User: What surface does this minibinder cover on its target, a rhodanese-related sulfurtransferase?

Target: MDGEIGHEELEAILENGTDARVVDIRSPGAYERGHIPGSENVPLQQLVDDIEQFAGAERVVTVCPHGKSSVQAARLIASYEEFSGRAESFGPGLSAWDGPIESGRGEAETAGEGAGAPADEGPDAPF

Starting binder: SNHFFFFNPDLGMPKEDQFEITLAAIKDAQRYVKQNPGKKTFKEAFHAIFDYKVERYKREKKAAQ

This is the structural model for those sequences.
Amino acid sequence: MDGEIGHEELEAILENGTDARVVDIRSPGAYERGHIPGSENVPLQQLVDDIEQFAGAERVVTVCPHGKSSVQAARLIASYEEFSGRAESFGPGLSAWDGPIESGRGEAETAGEGAGAPADEGPDAPF
Amino acid sequence: SNHFFFFNPDLGMPKEDQFEITLAAIKDAQRYVKQNPGKKTFKEAFHAIFDYKVERYKREKKAAQ
């Protein structure tokens, strides 16, 4: 992997509209409760199964709550032969992020009462 | 639930060994798919190879005791 980045560099990525993909490796529930605007949710337990999506990507920044599991996620992406870009992790983690936060699943809405049902697993678990 | 991730405490092996097996299985699955187009998807190849490497790891650890 190509190392860890801090707040300043992640903020610059978000502001400059670069080709970088910010990949949130938390559970879908944690992502829905609050995530960096423009980030995509690729839960760690699905990352390897879906690793082919990173083919040809120029830069990926992984994020997790504390910056530990995102290091491992970046290493997994960097090991994928069809990925030749930069794979980095956000070292401070989402728990220390003081920039913008967005809720929900992006554009996909459910009409009505799907919320609150089942299973809010703890969002601060390493996975 | 039985989904994959590189750290699964149910495997009864250290997380560092699980991560190394994961990295090795990714590489082997990539090679397989490249050399055998249309036979298995990456996901199918990865899971088969990962399971094989875990079973081999367990046999080698048992034999080393």

Model: It covers a mostly helical patch, where target Leu44, Val48, Ile51 and Leu76 offer hydrophobic surface beside acidic Asp49, Glu52 and Glu81. The binder meets it with a loop and two helices. All structures and binding outcomes here are computed, not measured.

User: Sort the binder swaps Phe4Tyr and Phe7Leu, together, into a bin: stronger, weaker or no change.

Model: No real change is predicted. In the loop, position 4 trades target Val48 for glancing contact with Gln45 and Asp49, while Leu7 gains target Phe127. The starting design stays.

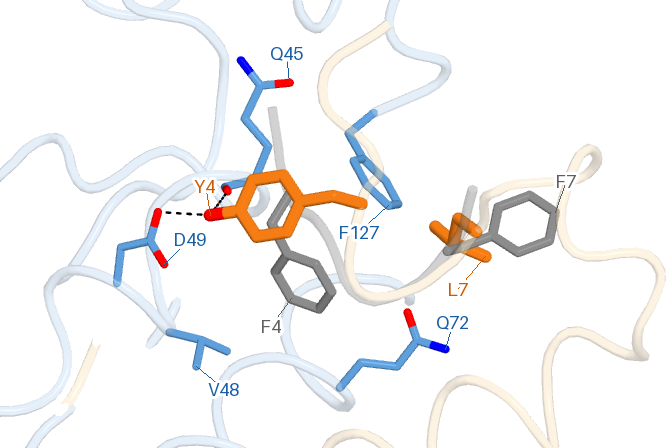
Phe4Tyr and Phe7Leu, old side chains gray and new orange, with target Gln45, Val48, Asp49 and Phe127 in blue. Throughout, dashed lines are the polar contacts of just the one model drawn; the discussion ignores those that don't recur across predictions.

User: Is Lys15Phe with Lys62Ala an upgrade?

Model: Yes, a predicted upgrade, and both carry forward. On helix 1, Lys15 has no steady partner, whereas Phe15 rests against target Gln72. Position 62, on helix 2, makes no lasting contact either way. Binder Phe4 and Gln30 also gain hydrogen bonds, but neither swap can take sole credit.

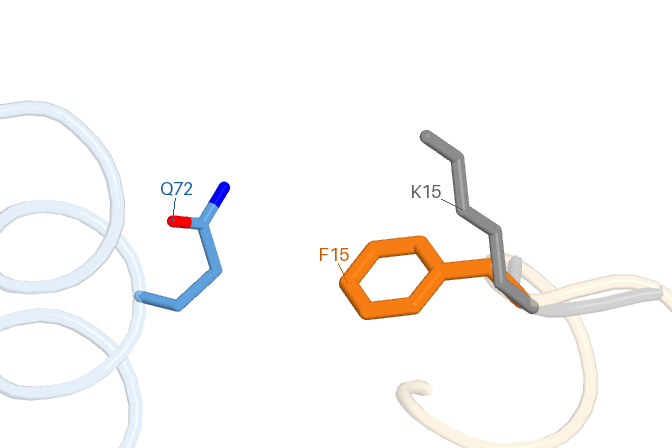
Lys15Phe by target Gln72, with the old binder laid onto the new pose.

User: Does Gln30Asn make this a better binder?

Model: Yes, in the prediction, and it is kept. On helix 1, Gln30 touches target Tyr80 and Glu81 and hydrogen-bonds to Glu82. Asn30 instead bonds to the backbone of target Ser79 and Glu81, which its shorter reach seems to suit.

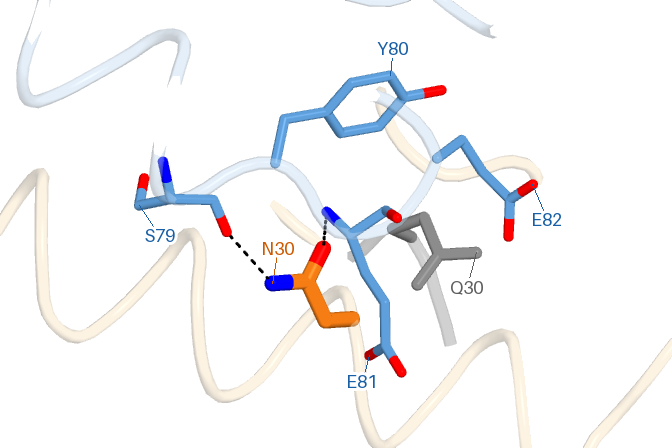
Gln30Asn with target Ser79, Tyr80, Glu81 and Glu82.

User: Stronger, weaker or unchanged with Phe4His and Phe42Val?

Model: Far weaker, as modelled, so both are dropped. Phe4 only grazes target Gln45, but Phe42, on helix 2, lies against target Ile51, Glu52 and Tyr80. Valine may be too small there, though the variant has no reliable pose to inspect.

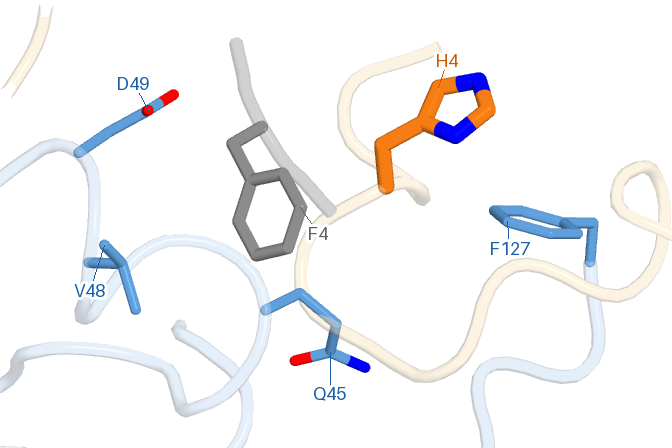
Phe4His laid onto the earlier pose, near target Gln45, Val48 and Asp49.

User: Is His3Tyr with Phe42Ala an upgrade over the best design so far?

Model: No, a large predicted downgrade. Loop residue His3 has no stable contact to lose, and again the binder's placement is uncertain. Losing the Phe42 ring is a plausible shared cause, though neither step isolates it.

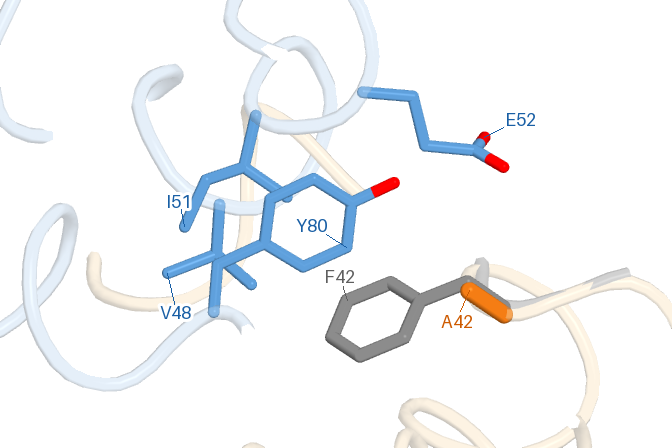
Phe42Ala laid onto the earlier pose, near target Ile51, Glu52 and Tyr80.

User: Do Phe5Val and Asn30Arg make a better binder?

Model: No, a far worse one is predicted. Loop position 5 brushes target Gln45 either way. Arg30 forms a salt bridge with target Glu82, but the asparagine's backbone bonds go, the pose shifts, and binder Lys34 loses its bridge to target Glu81. The new charge pair apparently cannot compensate.

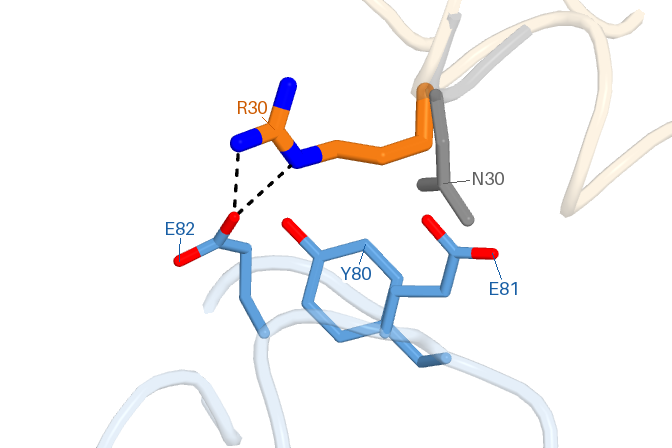
Asn30Arg by target Tyr80, Glu81 and Glu82, with the old binder laid onto the new pose.

User: Which bin takes Phe5Arg with Phe6Pro?

Model: Stronger, by prediction, and both carry forward. Arg5 replaces a faint contact with a salt bridge to target Asp49. Pro6 gives up Phe6's packing against target Leu44 and Leu76 and its backbone bond to Gln45. However, the pose shifts and binder Phe7 takes over a similar role, so the gain may reflect the whole loop rearranging.

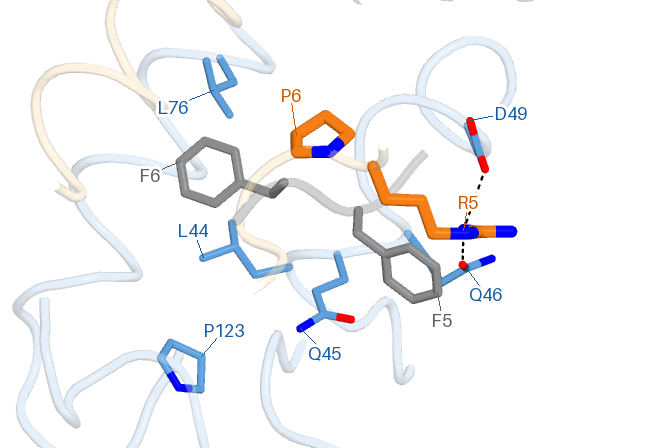
Phe5Arg and Phe6Pro with target Leu44, Gln45, Asp49 and Leu76.

User: Is Lys34Arg with Glu55Arg an upgrade?

Model: No, a predicted sideways move, so neither is kept. Arg34, on helix 1, preserves the salt bridge to target Glu81, and position 55, on helix 2, stays out of the interface. Binder Arg5 loses its bridge.

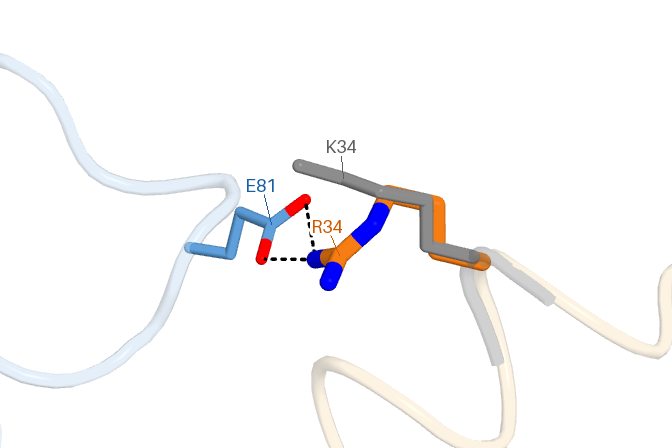
Lys34Arg beside target Glu81.

User: Do Asn30Met and Phe42Ala improve the binder?

Model: No, it is modelled as far worse, in a different pose. Methionine's side chain cannot donate the asparagine's hydrogen bonds and lies against target Arg75 and Leu76 instead. Ala42 loses the ring's contacts and just skims target Ser79. Either loss could matter.

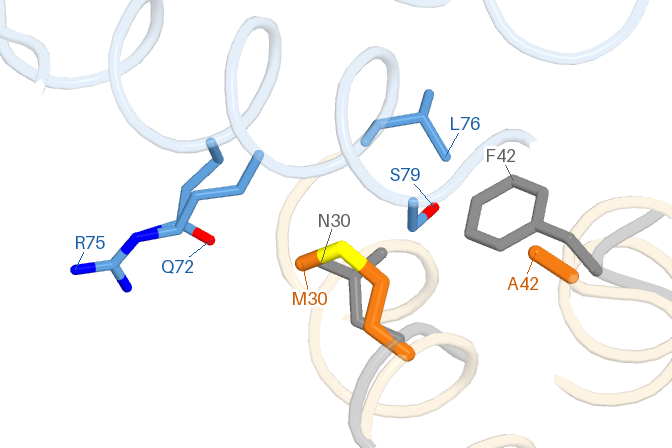
Asn30Met and Phe42Ala by target Arg75, Leu76 and Ser79, with the old binder laid onto the new pose.

User: Sort Phe15Leu with Lys43Tyr: stronger, weaker or no change?

Model: About no change is expected, and neither is kept. Phe15 by now touches target Leu44, Gln72 and Phe127, while Leu15 retains only Phe127. On helix 2, either residue at 43 leans on target Asp49.

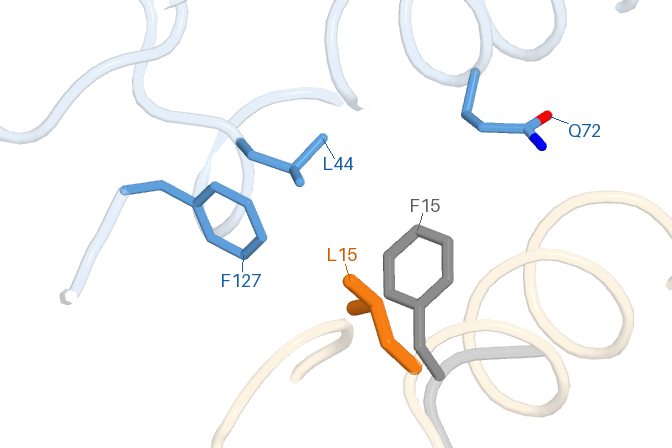
Phe15Leu with target Leu44, Gln72 and Phe127.

User: Is Ile26Ala an upgrade?

Model: No, a steep predicted downgrade. From helix 1, Ile26 nestles among target Val48, Leu76 and Ser79, and alanine scarcely reaches the latter two. Binder Phe7 and Phe19 also lose target Leu76, suggesting that isoleucine's bulk supports the surrounding packing.

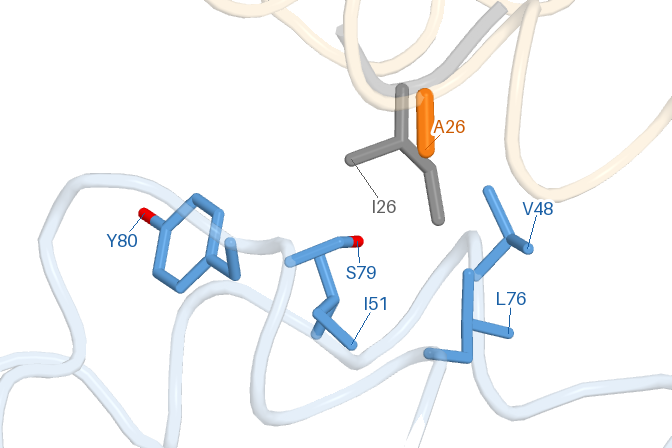
Ile26Ala with target Val48, Leu76 and Ser79.

User: Do Phe7Tyr and Ile26Glu make a better binder?

Model: No, a far worse one by prediction, with no dependable pose. Phe7 and Ile26 both cover hydrophobic surface around target Leu76. Burying a hydroxyl or a charge there is probably costly, but this step cannot separate the two.

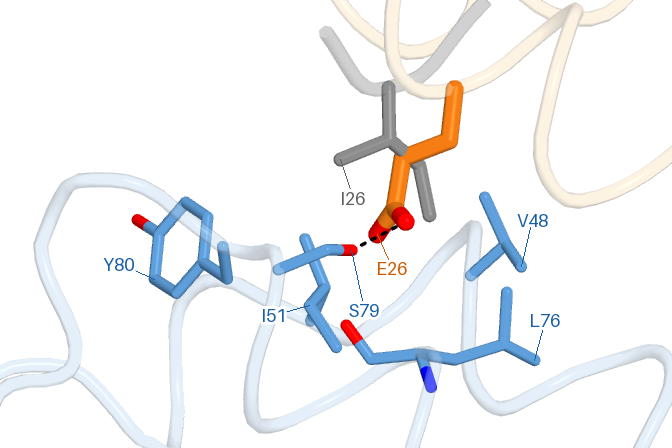
Ile26Glu with target Val48, Ile51 and Leu76.

User: Where does Phe15Ser with Ile26Leu fall?

Model: Among the predicted weaker binders. Ser15 loses the ring's contacts, while Leu26 keeps isoleucine's partners and adds target Tyr80. The pose shifts and binder Arg5's bridge breaks. Lost packing at 15 or altered shape at 26 could be responsible.

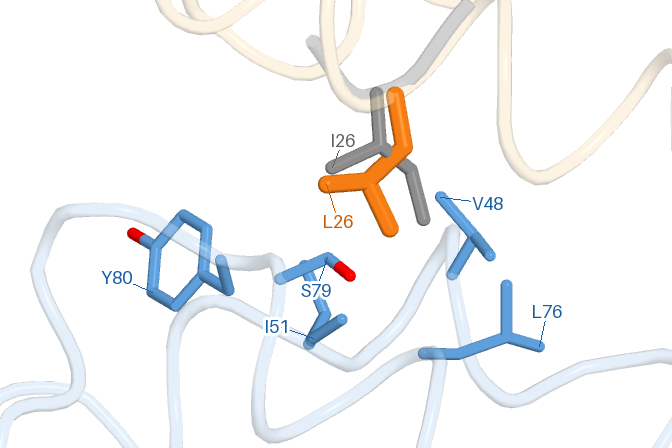
Ile26Leu with target Val48, Leu76, Ser79 and Tyr80.

User: Is Phe15Tyr an upgrade over the best design so far?

Model: No, it computes as a sideways move, so Phe15 stays. Tyrosine holds target Gln72 and Phe127 while releasing Leu44, so this site seems to tolerate a hydroxyl.

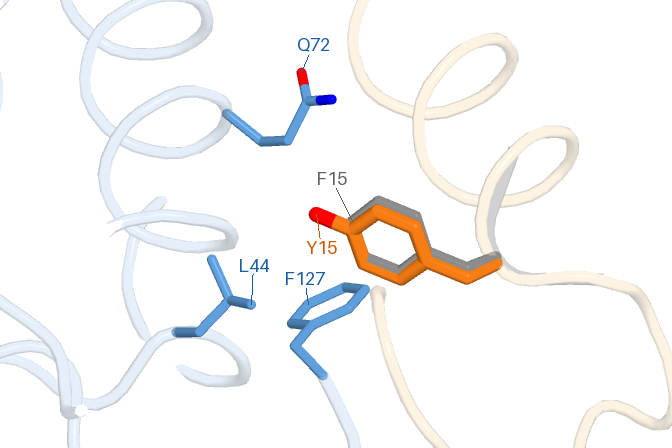
Phe15Tyr with target Leu44, Gln72 and Phe127.

User: Does His47Trp make this a better binder?

Model: No, a worse one is predicted. On helix 2, tryptophan keeps histidine's hydrogen bond to target Asp49 and adds packing, and binder Lys43 gains a bond to that residue's backbone. These contacts don't explain the decline.

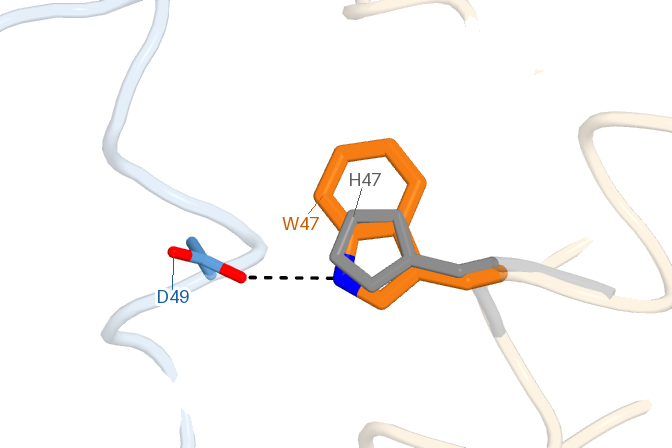
His47Trp beside target Asp49.

User: Which bin for Phe7Tyr alone?

Model: Much weaker, as modelled. Phe7 sits against target Leu44 and Leu76, with a backbone hydrogen bond to Gln45, whereas Tyr7 merely grazes target Phe127. The pose shifts and binder Arg5 loses its bridge. The hydroxyl seems poorly suited to this hydrophobic spot.

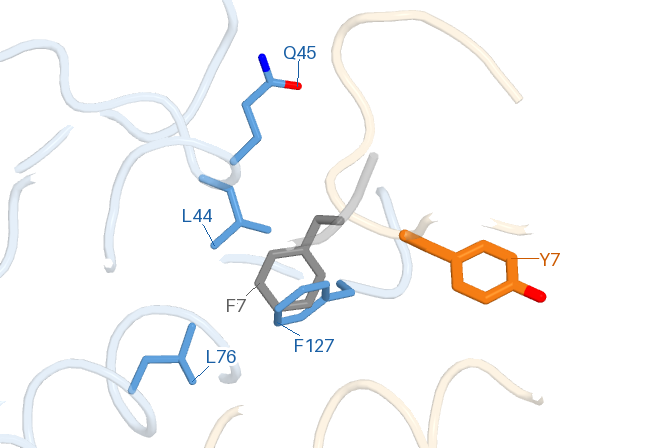
Phe7Tyr with target Leu44, Gln45, Leu76 and Phe127.

User: Is Asn30Gln an upgrade?

Model: No, a large computed downgrade. Glutamine still bonds to the target backbone at Glu81, but not at Ser79. In the binder's loop, Arg5 loses its bridge and Phe7 lets go of target Leu44 and Gln45. One extra methylene apparently disturbs distant contacts.

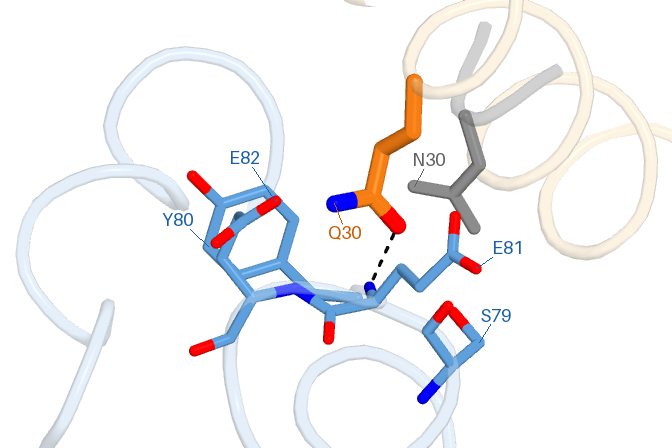
Asn30Gln with target Ser79, Tyr80 and Glu81.

User: Do Arg5Leu and Thr22Trp make a better binder?

Model: No, a far worse one is expected. Leu5 cannot form the salt bridge to target Asp49. On helix 1, Thr22 touches target Leu76, while Trp22 also spreads onto Leu44 and Val48. The pose shifts and binder Phe7 loses its hold, perhaps crowded out, though either swap could contribute.

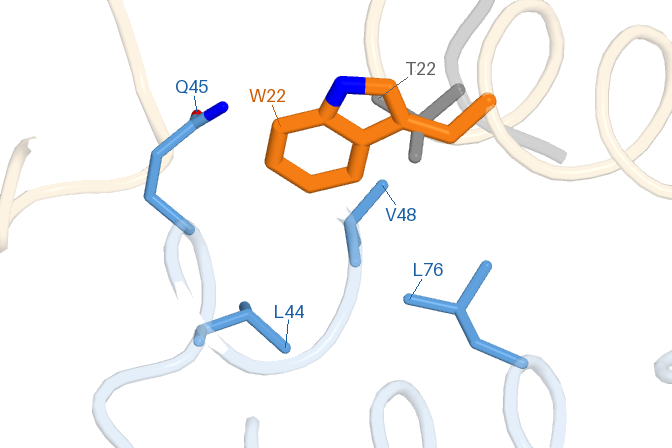
Thr22Trp with target Leu44, Gln45, Val48 and Leu76.

User: Which design is best overall?

Model: The one carrying Phe5Arg, Phe6Pro, Lys15Phe, Gln30Asn and Lys62Ala. It is predicted to bind far better than the start, with a confidently modelled interface.

Its sequence: SNHFRPFNPDLGMPFEDQFEITLAAIKDANRYVKQNPGKKTFKEAFHAIFDYKVERYKREKAAAQ

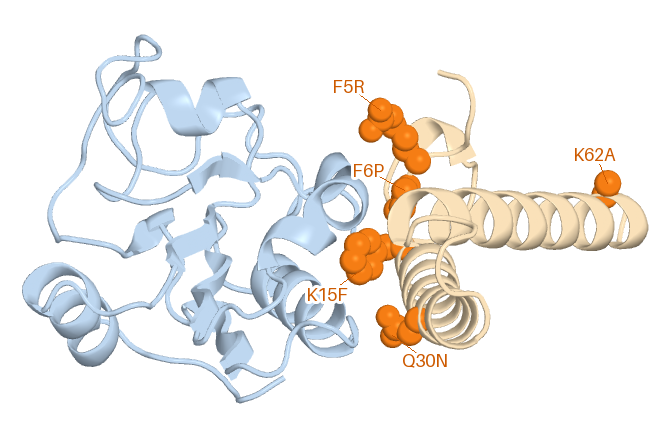
The whole final complex, target pale blue and binder pale orange, with side chains that differ from the start as orange spheres.

User: What does this target want from a binder?

Model: The predictions favor a closely fitted hydrophobic center: binder Phe7 on target Leu44 and Leu76, and binder Ile26 among target Val48, Leu76 and Ser79, supported by binder Phe19, Thr22, Leu23 and Phe46. A large ring at binder 42 appears useful against target Ile51 and Tyr80, though that evidence comes from paired swaps. Binder 15 is more forgiving, accepting phenylalanine, tyrosine and apparently leucine.

Around that center, they favor a short amide, binder Asn30, for the target backbone at Ser79 and Glu81. Positive charges and hydrogen bonds suit the acidic rim, with binder Arg5 and His47 facing target Asp49, and lysine or arginine at binder 34 facing target Glu81.

In the binder, they argue against alanine at 26, tyrosine at 7, longer side chains at 30 and tryptophan at 47. Less certainly, they disfavor charge at 26, small residues at 42 and extra bulk at 22.